Designing a nanobody against a Stenotrophomonas peptidase inhibitor

The surface this nanobody covers on its target, a peptidase inhibitor I78 family protein from Stenotrophomonas, includes a strand, a neighboring helix and nearby loops. All structures and outcomes here are computed predictions, and real binding may differ.

Target sequence: MTACATPPPGNGNTPPLAAPAEAGDYNCEKADLSEYKGQQSSPELLEQARRKANARHVRVVKPGMAVTMDYRIDRLTVMLDESGRIDSISCG

Starting nanobody: QVQLQESGGGLVQAGGSLRLSCAASGNIDSILSTGWYRQAPGKEREFVASITFTGRTYYADSVKGRFTISRDNAKNTVYLQMNSLKPEDTAVYYCAVSSEYSVDGRVTYDYWGQGTQVTVSS

Predicted complex (target, then binder):
């Protein structure tokens, strides 16, 4: 028995959004987020940081995960240490 | 290093209901979004519904009002309640998870389940 059957590959299609379009200008370039370094990550803290940074997206990266080289002006990237504390937090 | 196990699929008559489950295990503390997709034979995979760790939900137009996505944090399980099923809903349903969330529900999914078959007969 194998539980590790490979799923069909994602074809890269972003599905059409059925939800209403979200309004607003999301530009994370000028946020000062230094206060978050060292704090324990949580849903509430990440959402507070997203709002402060005016970001549309948040991604979380743990040690050992690959980080893409793409830059997203509307994305907050949160790097965690092994204990789940914020090691760095910045736009991109 | 996230494993996803779908369950709850099966054969049901038109107008009936099913509830799909997606249980996550492994390094689950980085999961910020979970989604359901489906693929019928000969068709492209299509989005069905998604939920963020903050509780926001998103639905494809074709399932709005009939399907409900929800999450049980204690069990690390996401559910898709499917009511008023139609033969057109027949497909393999896949759950997927992302280390990303967004205000518009558009994320890249990092891990995918094996899929569970849903068959709706008239």
């Amino acid at each position: 028995m194998t539980a590790c059957a490979t799923p069909p590959p994602g074809n890269g299609n972003t599905p059409p959004l059925a939800a209403p379009a979200e309004a607003g200008d999301y530009n994370c370039e000028k946020a000062d987020l230094s206060e978050y370094k060292g704090q324990q990550s949580s849903p509430e803290l990440l959402e507070q940081a997203r709002r402060k940074a005016n970001a549309r997206h948040v991604r979380v990266v743990k040690p050992g995960m690959a980080v893409t080289m793409d830059y997203r002006i509307d994305r907050l990237t949160v790097m965690l240490d092994e204990s789940g504390r914020i090691d760095s937090i910045s736009c991109g | 290093q996230v494993q996803l196990q779908e369950s709850g699929g099966g054969l049901v008559q038109a107008g009936g209901s099913l509830r799909l489950s997606c249980a996550a295990s492994g390094n689950i503390d980085s999961i910020l979004s979970t989604g359901w997709y489906r693929q019928a034979p000969g068709k492209e995979r299509e989005f069905v519904a998604s939920i963020t760790f903050t509780g926001r939900t998103y639905y494809a137009d074709s399932v709005k009002g009939r399907f409900t996505i929800s999450r049980d944090n204690a069990k690390n399980t996401v559910y898709l309640q499917m009511n008023s099923l139609k033969p057109e809903d027949t497909a393999v349903y896949y759950c997927a998870v992302s280390s990303e969330y967004s205000v518009d529900g558009r994320v890249t999914y990092d891990y995918w389940g094996q899929g569970t078959q849903v068959t709706v007969s008239s």

Numbering is sequential along each chain, not by an antibody scheme. Mutations are always in the nanobody, and target residues are marked as such. Each step modifies the working design, the best so far.

Step 1. Problem: S30 in CDR1 rests on target K62, while V103 in CDR3 lies against target E22, Y26, R50 and R56. What do S30T and V103L do together? Solution: Predicted binding is improved, and both enter the working design. T30 also reaches target M65, and L103 keeps the old contacts except target E22. Nanobody S102 gains a hydrogen bond to target H57, while D104 loses its salt bridge to target R56. Extra nonpolar packing may help, but neither mutation can be credited alone.

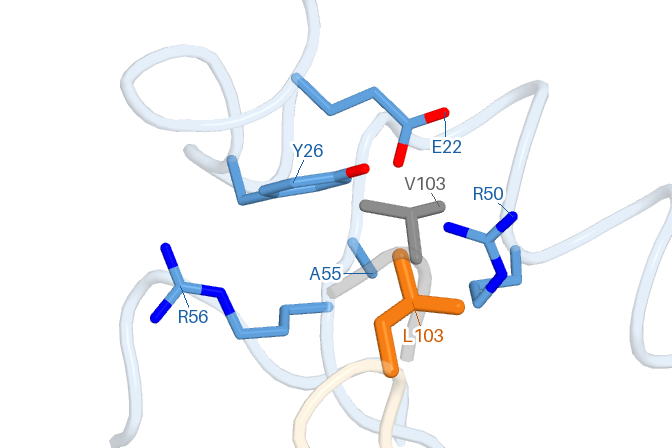
V103L beside target E22, Y26, R50 and R56, with the old side chain gray, the new one orange and the target blue. Each close-up shows one of several predicted models, with close polar atoms joined by dashes; the text goes by what most predictions agree on, which may be fewer bonds.

Step 2. Problem: In CDR3, D104 grazes target R56 and H57, and V107 grazes target N11. How do D104I and V107D fare? Solution: The pair is strongly disfavored by the calculation and is dropped. No reliable binding arrangement emerges, and such faint original contacts do not explain why.

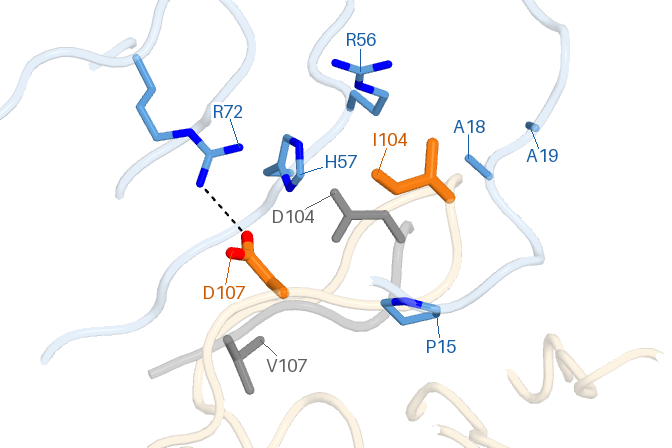
D104I and V107D near target P15, R56 and H57.

Step 3. Problem: The backbone of S99 in CDR3 pairs with target V60, and S102 packs against and hydrogen-bonds to target H57. What follows from S99L with S102Y? Solution: Predicted affinity is far lower, so both serines stay. The model cannot place this variant with confidence. Larger side chains may crowd the loop where it runs along the target strand.

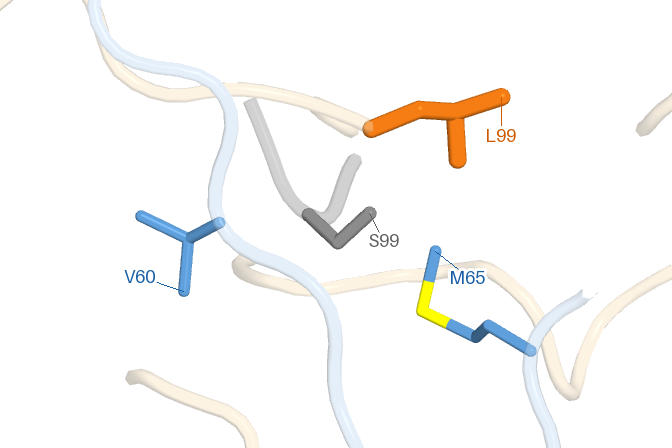
S99L beside target V60 and M65.

Step 4. Problem: With S99 bonded to the target V60 backbone and D104 at the fringe of target R56 and H57, what is the effect of S99H and D104Q? Solution: The variant ranks worse and is set aside. H99 keeps the backbone bond and meets target M65, while Q104 touches target L17 and hydrogen-bonds to target R56. The nanobody also shifts, so these contacts may come at the expense of overall fit.

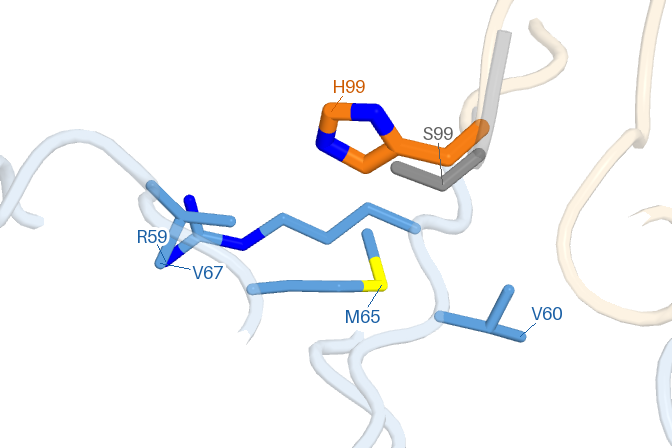
S99H among target R59, V60, M65 and V67.

Step 5. Problem: S102 engages target H57, and R106 in CDR3 lies on target T14. What happens with S102W and R106L? Solution: They are predicted to be highly damaging and are discarded. No dependable complex is found. As with tyrosine in step 3, a large ring at 102 may not fit, though both cases include another mutation.

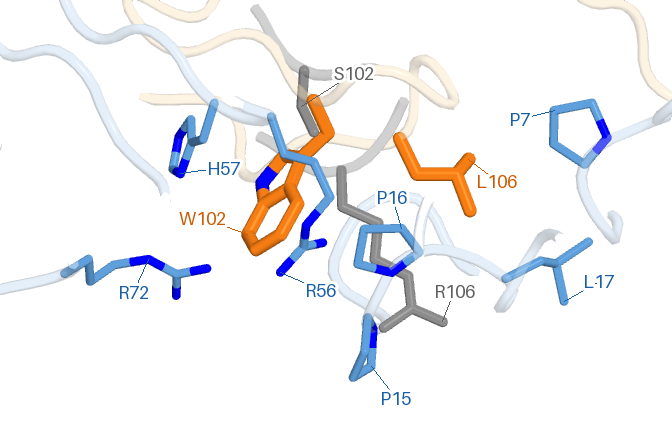
S102W and R106L near target P15, P16, R56 and H57.

Step 6. Problem: Y101 in CDR3 hydrogen-bonds to target E47, packs on target R50 and V58, and pairs with the V58 backbone. G105 has no lasting contact. How does the design respond to Y101N and G105L? Solution: Predicted binding is greatly reduced, and neither is kept. The nanobody's placement becomes uncertain. Asparagine probably cannot span helix and strand as tyrosine does, and losing glycine may also hinder the loop's turn.

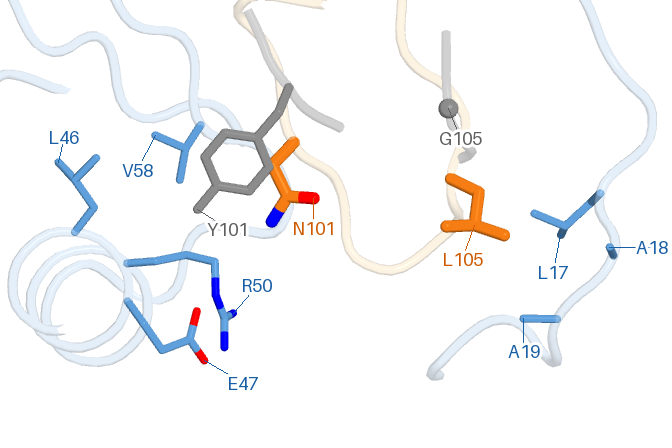
Y101N and G105L with target E47, R50 and V58.

Step 7. Problem: R106 rests on target T14. What does the charge reversal R106E do? Solution: Predicted binding is essentially unchanged, and R106 stays. In a shifted pose, E106 only brushes target P16 and H57. Nanobody D104 regains its salt bridge to target R56, S102 loses its hydrogen bond, and nanobody R56 approaches the like-charged target R51. These changes may offset one another.

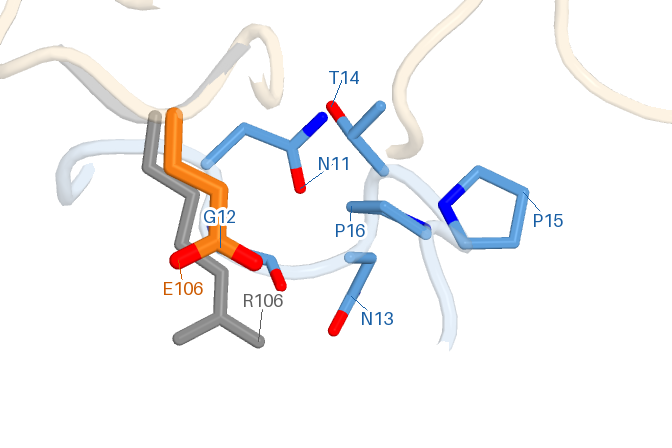
R106E beside the target loop from N11 to P16.

Step 8. Problem: E100 in CDR3 lies against target R59. L103 packs on target Y26, R50 and R56, with a backbone bond to the last. What comes of E100M and L103F? Solution: The variant ranks far worse and is abandoned. It yields no trustworthy pose. Removing an acid beside arginine could be costly, as could forcing a rigid ring into leucine's place.

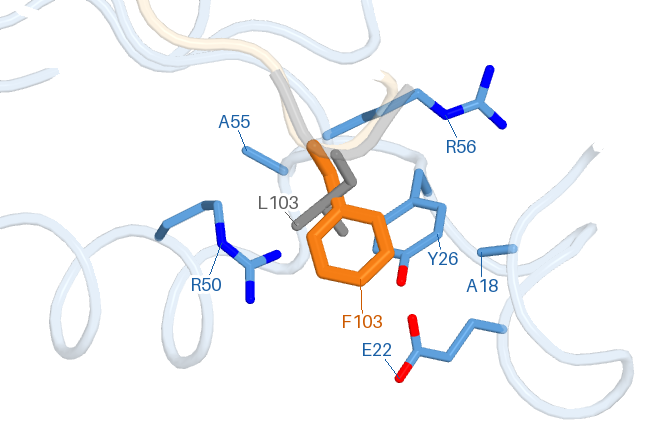
L103F, laid onto the earlier design's pose, among target Y26, R50 and R56.

Step 9. Problem: Y59 in CDR2 makes no steady contact, and S99 holds target V60 through its backbone. What do Y59S and S99N bring? Solution: The pair is favored by the calculation and joins the working design. S59 remains out of contact. N99 keeps the backbone pairing, adds a hydrogen bond from its side chain to the target V60 backbone, and packs on target M65. A compact amide plausibly suits this strand edge, although an indirect contribution from Y59S cannot be excluded.

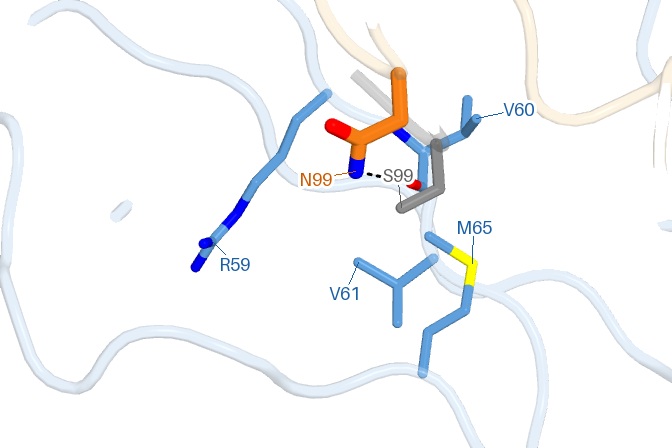
S99N beside target R59, V60, V61 and M65.

Step 10. Problem: Y101 links target E47, R50 and V58, while D104 skims target A18, A19, R56 and H57. How do Y101L and D104E compare? Solution: Predicted affinity is lower, so the working design stands. E104 forms a salt bridge with target R56, but L101 retains only the backbone bond. The pose moves, taking nanobody L32 off target L46 and E100 off target R59. The salt bridge apparently cannot make up for these losses.

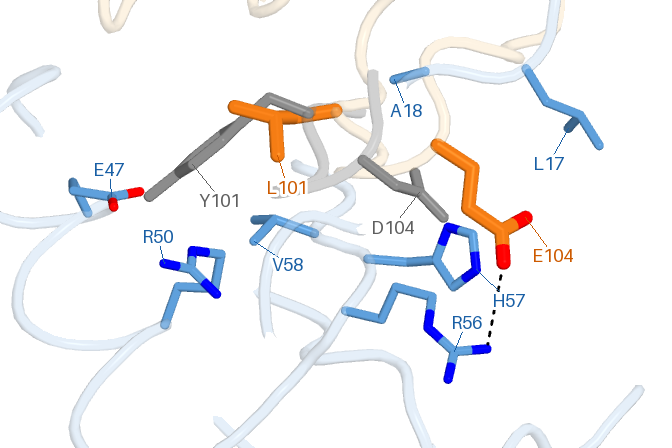
Y101L and D104E with target E47, R50, R56 and V58.

Step 11. Problem: D104 lies loosely beside target A18, A19, R56 and H57. What if D104N removes its charge? Solution: The mutation is predicted to be tolerated, without benefit, and is not adopted. N104 stays peripheral, while nanobody Y37 and Y58 meet target N13 and L17, respectively. The charge seems dispensable.

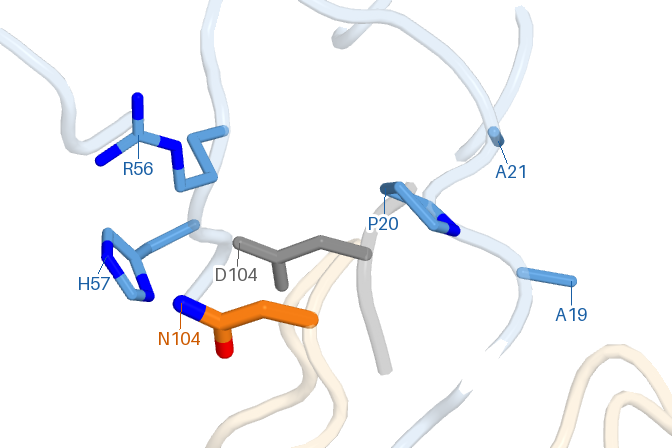
D104N near target A19, R56 and H57.

Step 12. Problem: L103 sits against target Y26, R50 and R56, and D104 makes only glancing contacts. What results from L103V with D104G? Solution: The variant ranks about level, so L103 and D104 remain. V103 keeps leucine's partners, G104 hardly reaches the target, and contacts elsewhere are both gained and lost. Either aliphatic side chain appears adequate at 103.

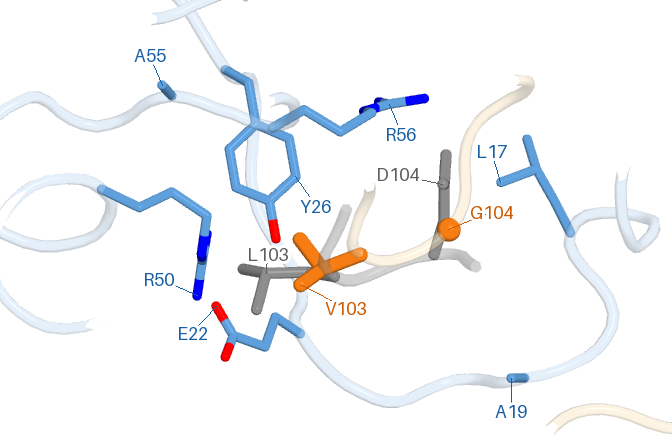
L103V and D104G near target Y26, R50 and R56.

Step 13. Problem: F53 in CDR2 covers target S42, P43 and L46 at the start of the helix. What does F53I do? Solution: It is predicted to be advantageous and becomes part of the working design. I53 packs only on target P43, but the nanobody repositions and Y101 gains a hydrogen bond to the target E47 backbone. The smaller side chain may let CDR3 settle better against the helix.

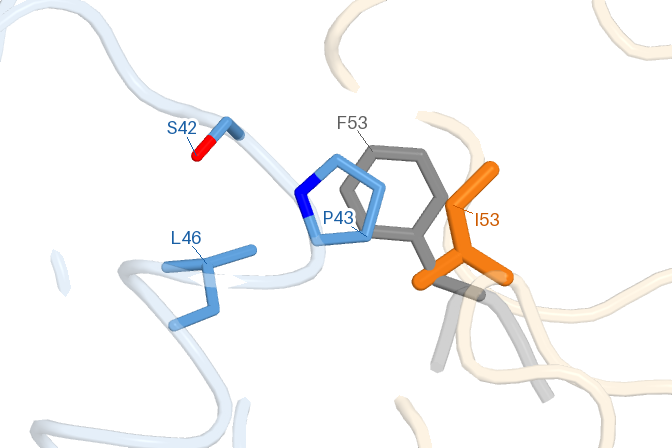
F53I beside target S42, P43 and L46.

Step 14. Problem: Nanobody S59 has no steady partner on the target. How does S59R fare? Solution: Predicted affinity is about the same, and serine is retained. The pose shifts, but the arginine finds no partner either, which probably explains the indifference.

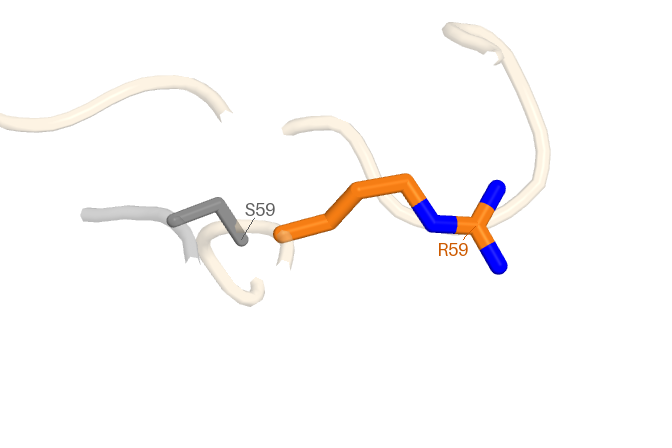
S59R, with no target residue close enough to be drawn.

Step 15. Problem: Y101 bonds to the side chain and backbone of target E47, packs on target R50 and V58, and pairs with the V58 backbone. What is the effect of Y101V alone? Solution: Predicted binding is reduced, and tyrosine stays. In a shifted pose, V101 holds target V58 but loses target E47 and R50. Backbone pairing survives, suggesting that tyrosine's reach to the helix is what valine lacks.

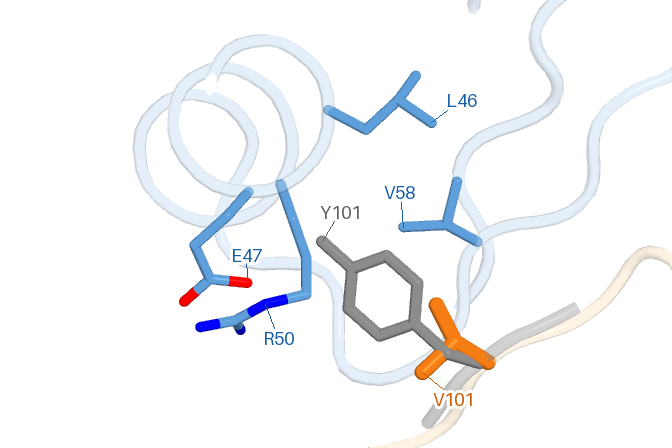
Y101V among target L46, E47, R50 and V58.

Step 16. Problem: T108 in CDR3 makes no persistent target contact. What follows from T108I? Solution: The calculation shows no real preference, and the mutation is left out. I108 also stays off the target. Framework residues R45 and W112 pick up target P8, to no apparent advantage.

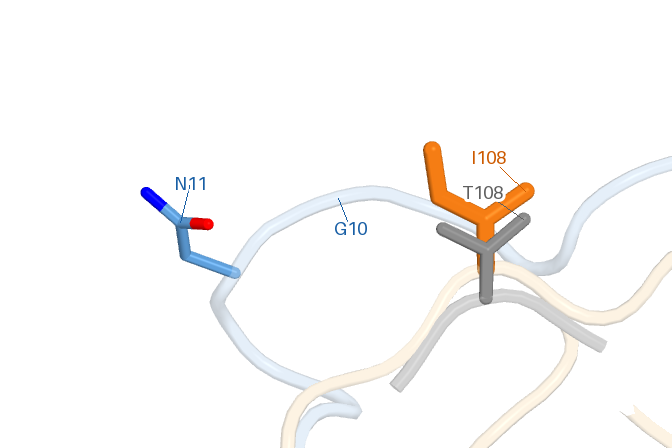
T108I near target G10 and N11.

The best design overall comes from step 13 and carries S30T, F53I, Y59S, S99N and V103L. It ranks far better than the start, and its interface is predicted with confidence.

Final nanobody: QVQLQESGGGLVQAGGSLRLSCAASGNIDTILSTGWYRQAPGKEREFVASITITGRTYSADSVKGRFTISRDNAKNTVYLQMNSLKPEDTAVYYCAVSNEYSLDGRVTYDYWGQGTQVTVSS

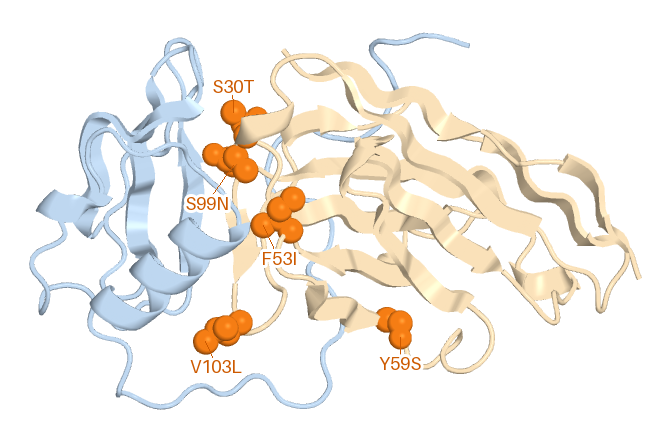
The whole final complex, with the target pale blue, the nanobody pale orange and side chains that differ from the start as orange spheres.

The predictions favor a CDR3 that pairs its backbone with target R56, V58 and V60. Along it, they favor asparagine at 99, tyrosine at 101 to reach target E47 and R50, and leucine or valine at 103 against target Y26. E100 beside target R59 and a small polar S102 beside target H57 look worth keeping, though neither is changed alone.

Around this core, the favored design places nanobody D29 and T30 on target K62, L32 between helix and strand, and isoleucine rather than phenylalanine at 53 on target P43. Nanobody R56 forms a salt bridge with target E47, despite the nearby positive charge of target R50.

Nanobody positions 59, 104, 106 and 108 accept some substitutions without predicted gain. The calculation argues against shortening Y101 and, less certainly because the mutations come in pairs, against large rings at 102 or 103 and leucine or histidine at 99.